The target is the tunicamycin resistance protein from Chitinophaga.

Target sequence: MIIWINGAFGVGKTHTSYELCRRIDNGFLFDPEKVGYFLRENLPRAKEYDDFQYLPLWRRQVLENLIYCEEKQVITIVPMTIVNDEIFDFIIGGLRRQGADVRHFSLMAGKETIEKRLTRRGDKNAWNFKQVDRCLSALIKPKYNMHIDTDKHSIDEVVELIADNVQLTLSTGRLKGVLKGINRIRTTLKNIR

Starting minibinder: SIEEKFERMENLFEEIEKTQGEMLQEVLATGNKELKETLMILVDAAIPAVERHMKIKSEWEAQ

This is the structural model for those sequences.
Amino acid sequence: MIIWINGAFGVGKTHTSYELCRRIDNGFLFDPEKVGYFLRENLPRAKEYDDFQYLPLWRRQVLENLIYCEEKQVITIVPMTIVNDEIFDFIIGGLRRQGADVRHFSLMAGKETIEKRLTRRGDKNAWNFKQVDRCLSALIKPKYNMHIDTDKHSIDEVVELIADNVQLTLSTGRLKGVLKGINRIRTTLKNIR
Amino acid sequence: SIEEKFERMENLFEEIEKTQGEMLQEVLATGNKELKETLMILVDAAIPAVERHMKIKSEWEAQ
């Protein structure tokens, strides 16, 4: 199973993906941005693309690496912004044509919320701020379902919504387990006559 | 790093749970009322401490 976490820059894709991966027993995080950075550093003229998503080799390598991950019987979690229909069809459609079980989610938030999150993390990249409207306008289309509203949910709640949708059991968080154990002790003490 | 401090605190909370579980077994074995009362105080303090740590860590990571 491949779980694709889509969304605008600053929506919380990376944080949600790390938390989801940590709580899945056989979870693996695949980062397509690392593929992009590798290609830009090691290929001639790769830097001529403002966005490495438009480099055809990038989308081919992402597709091939995810086919490999699917064969290894892990739950692969992929945090990546994809708002171009052709690139989406190539990767997501390509994986599905190969028989991969691809579950796609778009994390949604209000523009103001996203811009505040970008500012708080010290993001000074004007390109990221300019992309917010474009990403939100593209992601609202039915093609980019399933939509999750992050304005009304904590990261833990978003992780749980995704897991429920794909019918995965999440590990109890380390301190959630501790808290359950201490509450059991408390209940037992209270029932002593 | 702050992440390392959070990890160390979580290790301590796990040890607290384990130790309180051992104290509970002693209360059940002996019926010692003073030990029971002491353990109830420690449990009642530990629950909100764990909850606050989870909240602060979550808020820190959301920045």

All structures here are computed, and so is every verdict on whether a swap helps, harms or maintains binding.

The first trial makes E10I and Q20L in the binder's first helix, with an essentially neutral predicted effect. I10 gives up a salt bridge to the target's R174 but stays against R174 and L175 and reaches S171. L20 rests on the target's I182, which the glutamine only grazed. The starting design remains the running best.

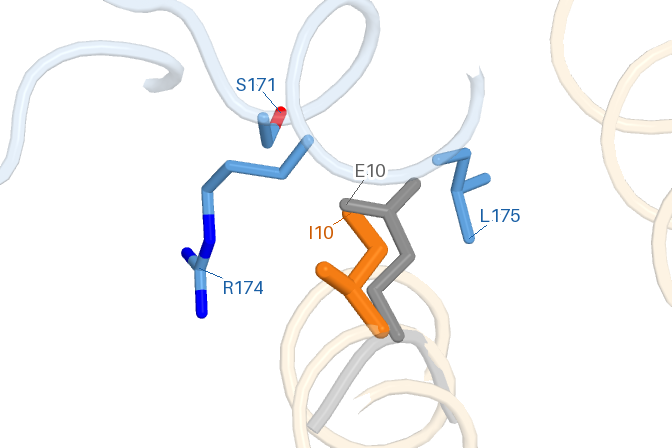
E10I beside the target's S171, R174 and L175, with the old side chain gray, the new one orange and target residues blue. Here and below, any dashes link polar atoms that lie close in one sampled model; some don't hold up in repeat predictions, and the text doesn't count them.

With A29E in the first helix and A46S in the second, predicted binding is about the same. Position 29 has no lasting contact with the target either way. S46 meets the target's I182 more fully than alanine did, to no evident benefit, and neither swap is kept.

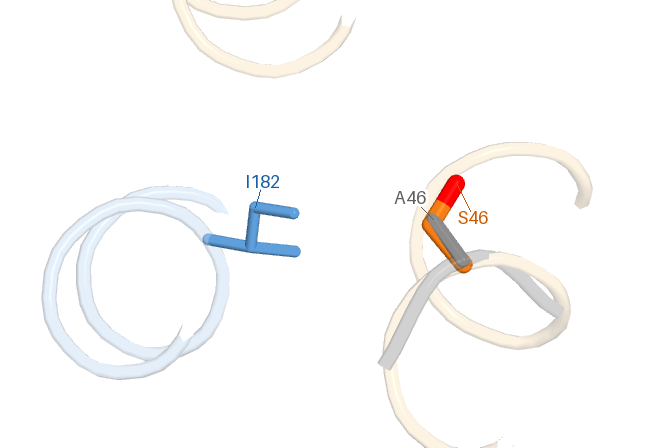
A46S with the target's I182.

Next come E7Q and N11D, which leave the prediction essentially unchanged. The salt bridge to the target's R174 simply moves one helical turn along the binder: Q7 loses it, and D11 forms it in place of a hydrogen bond. The running best stands.

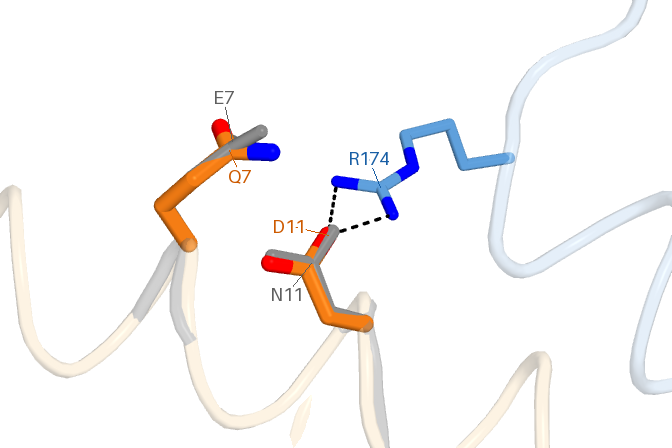
N11D and E7Q around the target's R174.

Pairing E7D with V43A also has a neutral predicted effect. D7 preserves the salt bridge to the target's R174. The small A43 largely withdraws from I182 and R186, while the binder's L39 and M40 pick up I185 and R186, perhaps compensating. The pair is set aside.

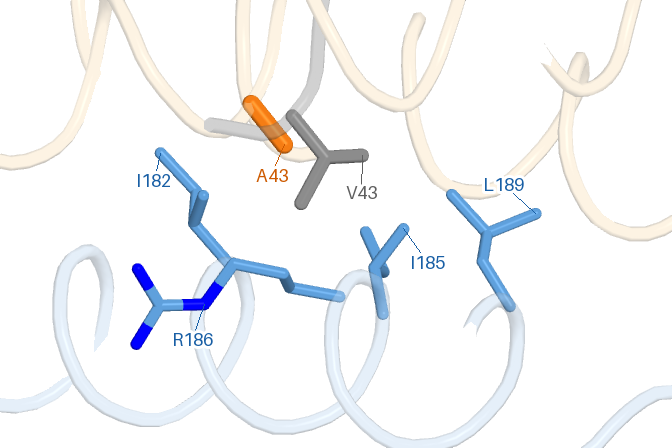
V43A among the target's I182, I185, R186 and L189.

A design with N11D and Q20F is expected to bind about as well as the start, and is not kept. D11 again pairs with the target's R174, and F20 lies against I182, as leucine did. Neither hydrophobic residue at position 20 has brought a net gain.

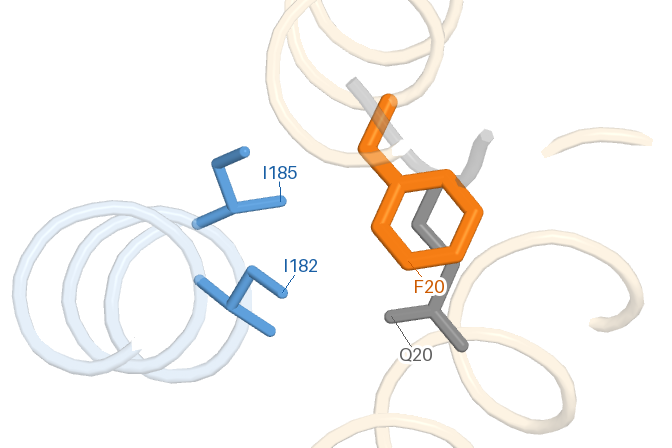
Q20F near the target's I182 and I185.

Combining E17L and D44Q gives what is expected to be a stronger binder. L17 keeps the glutamate's contacts with the target's V178, G181 and I182 and adds R22. That helical patch is nonpolar, so removing a charge from it plausibly helps. In the binder's second helix, Q44 loses the salt bridge to R186 and only brushes it. The swaps cannot be credited separately, and both enter the new running best.

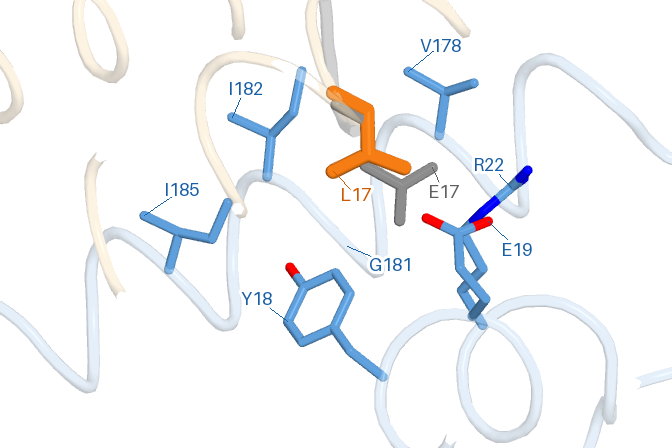
E17L with the target's Y18, E19, R22, V178, G181, I182 and I185.

For L17E with T19I, the predicted effect is negative. E17 still touches the target's V178 and I182 but loses R22 and G181. Position 19 makes no steady contact before or after, so the returning charge is the likelier cause. The running best keeps L17.

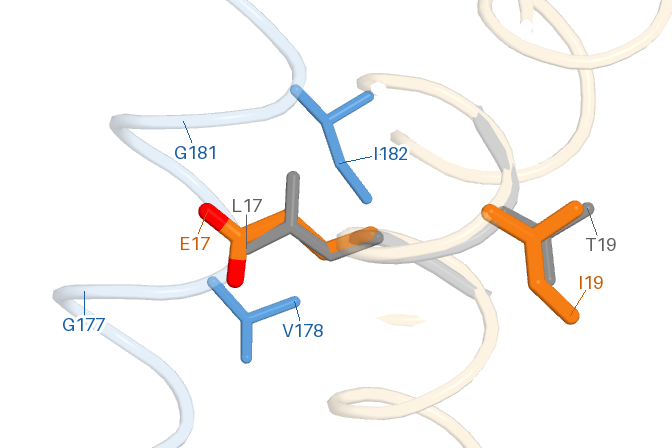
L17E and T19I, with the target's G177, V178, G181 and I182.

The next trial introduces E14V and L17Q, and the result is expected to be a much stronger binder. V14 trades a salt bridge with the target's R174 for a hydrophobic contact with V178. Q17 lets go of R22 but covers V178, G181 and I182, still without a charge. The binder's E7 and N11 also release R174, so those polar links appear dispensable. Either swap or both may drive the gain, and this design becomes the running best.

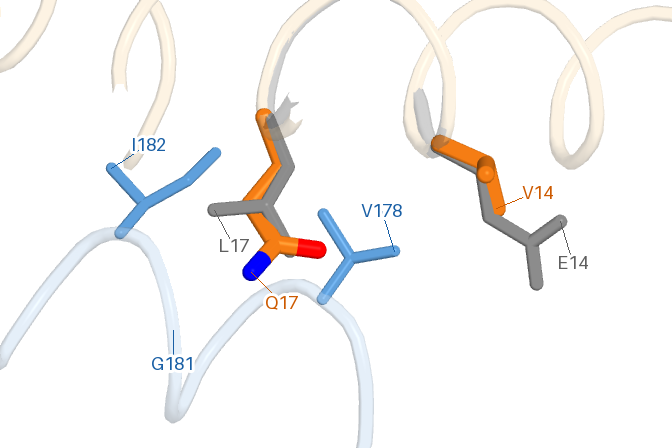
L17Q and E14V against the target's V178, G181 and I182.

Restoring two starting residues, through Q17E and Q44D, has a strongly negative predicted effect. E17 touches the same target residues as Q17, and D44 only skims R186 without recovering its salt bridge. Both add negative charge with no charge pairing to offset it, which may be the cost. Both glutamines stay.

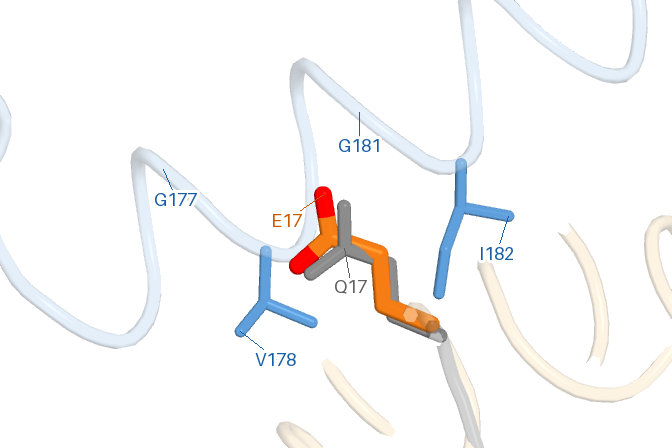
Q17E with the target's G177, V178, G181 and I182.

Q17E together with Q20L is expected to make a much weaker binder. E17 again lies over the target's V178, G181 and I182, and L20 meets I182. Since Q20L was part of a neutral pair earlier, suspicion falls on the glutamate. The running best is unchanged.

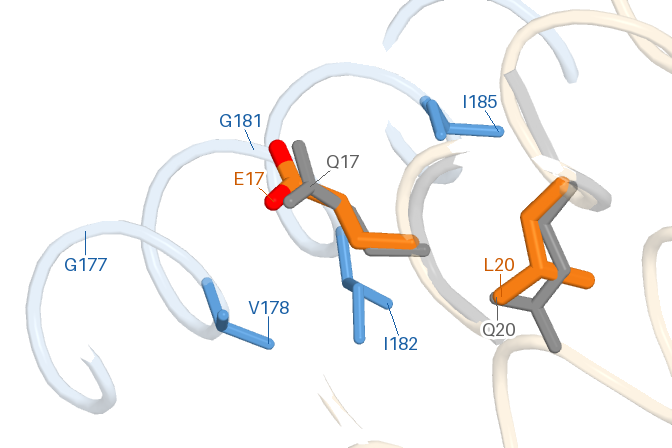
Q17E and Q20L beside the target's G177, V178, G181, I182 and I185.

When Q17E is paired with L39M, the predicted effect is again strongly negative, and the pair is dropped. M39 holds the target's L189 as leucine did, and E17 keeps its neighbors. As in the previous two trials, the binder's E10, N11 and F13 regain contacts around R174 and L175, without rescuing it.

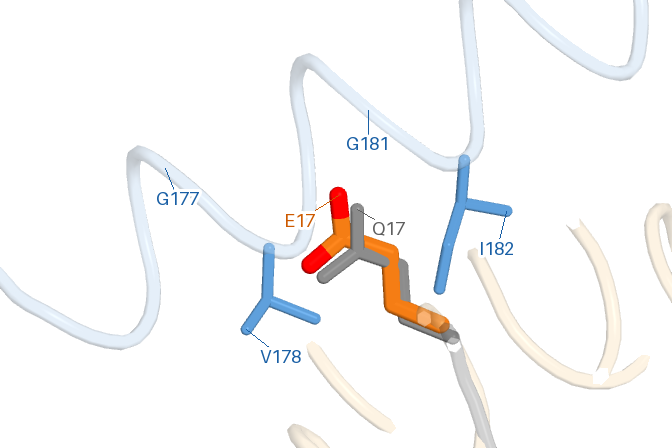
Q17E by the target's G177, V178, G181 and I182.

The design carrying Q17E and N32S is likewise expected to be a far weaker binder, and is not kept. Position 32 sits in a binder loop with no steady target contact, making this the cleanest look at position 17. Glutamate and glutamine have nearly the same shape and touch the same residues, so contacts alone do not explain the drop. The likely reason is the cost of stripping water from a carboxylate against a nonpolar surface.

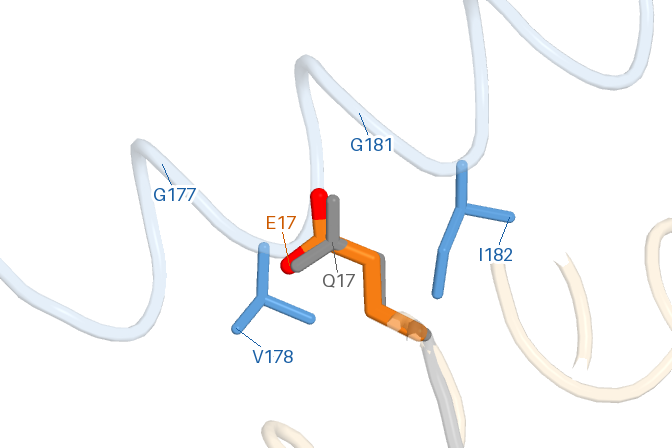
Q17E over the target's G177, V178, G181 and I182.

V14W and A29Y produce a large negative predicted effect. W14 retains the target's V178 and extends to R22 and R174, while Y29 meets R121 where alanine only grazed K124. The binder shifts on the target, and its M54 loses L179. The bulky rings may push it out of a better fit, though either could be responsible. V14 and A29 stay.

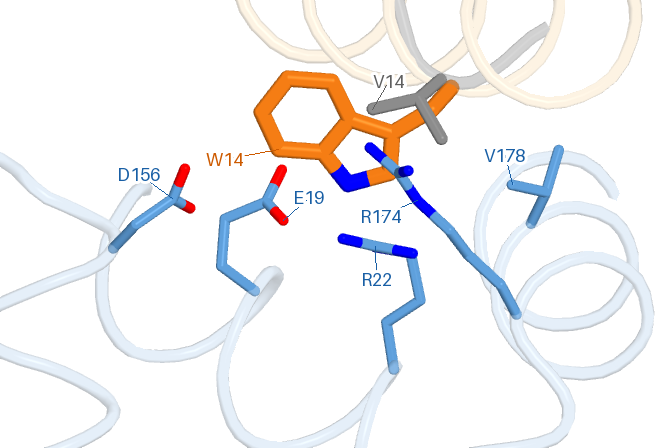
V14W among the target's E19, R22, D156, R174 and V178.

With Q17T and I47T, the design is expected to be a weaker binder. The short T17 reaches only the target's G181, leaving V178 and I182. In the second helix, I47 had nestled among L179, I182, N183 and R186, whereas T47 offers just a hydrogen bond to R186. Lost nonpolar coverage at either site could explain the decline, and neither swap is carried forward.

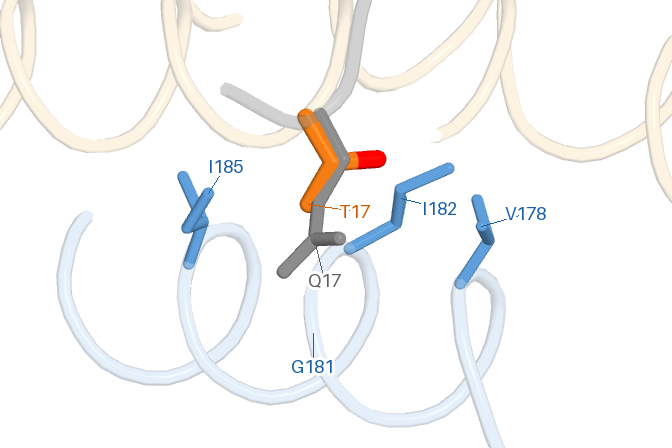
Q17T with the target's V178, G181, I182 and I185.

The predicted effect of Q17F with V43Q is strongly negative. F17 leaves the target's V178 and lies over G181, I182 and I185. Q43 abandons I182 for I185 and hydrogen-bonds to the backbone of R186. The binder's M40 and I47 also lose K190 and L179, suggesting that the larger side chains disturb the surrounding fit. The running best holds.

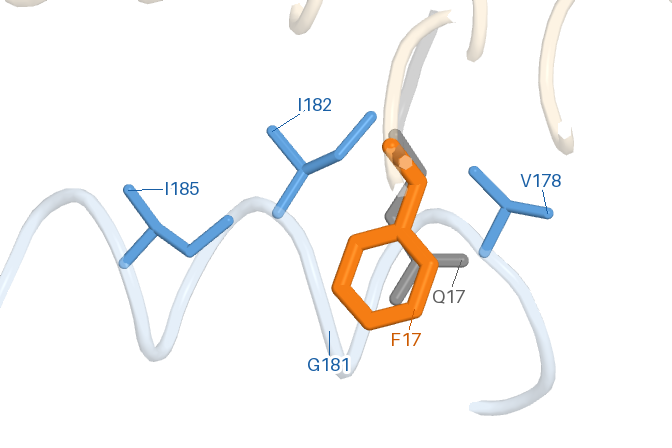
Q17F against the target's V178, G181, I182 and I185.

The best design overall is the one from the eighth trial, carrying E14V, E17Q and D44Q relative to the start. It is expected to be a much stronger binder, and its interface is predicted with confidence.

Final sequence: SIEEKFERMENLFVEIQKTQGEMLQEVLATGNKELKETLMILVQAAIPAVERHMKIKSEWEAQ

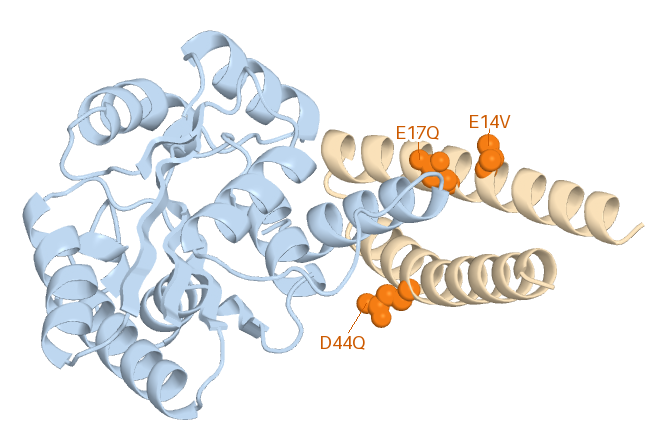
The whole final complex, with the target pale blue, the binder pale orange and side chains that differ from the start as orange spheres.

The predictions favor a mostly hydrophobic face laid along the target's helix from V178 to K190. From the binder's first helix, F13 and V14 cover V178, Q17 spans V178, G181 and I182, L24 meets I185, T188 and L189, and L28 meets I192. From the second, V43 and I47 lie against I182 and R186, L39 and M40 against L189, and V50, E51 and M54 against L179, while K36 hydrogen-bonds to the backbone of I192. Several of these positions were never varied, so their roles rest on the modelled structure alone.

The clearest predicted preference is for an uncharged, medium-sized side chain at binder position 17, glutamine or leucine rather than glutamate. Paired swaps also point, less firmly, to a compact hydrophobic residue at 14, a small nonpolar one at 43 and isoleucine at 47. Salt bridges to the target's R174 and R186 appear unnecessary. The predictions argue against aromatic rings at 14 or 17, polar replacements at 43 or 47, and above all a negative charge over the target's V178, G181 and I182.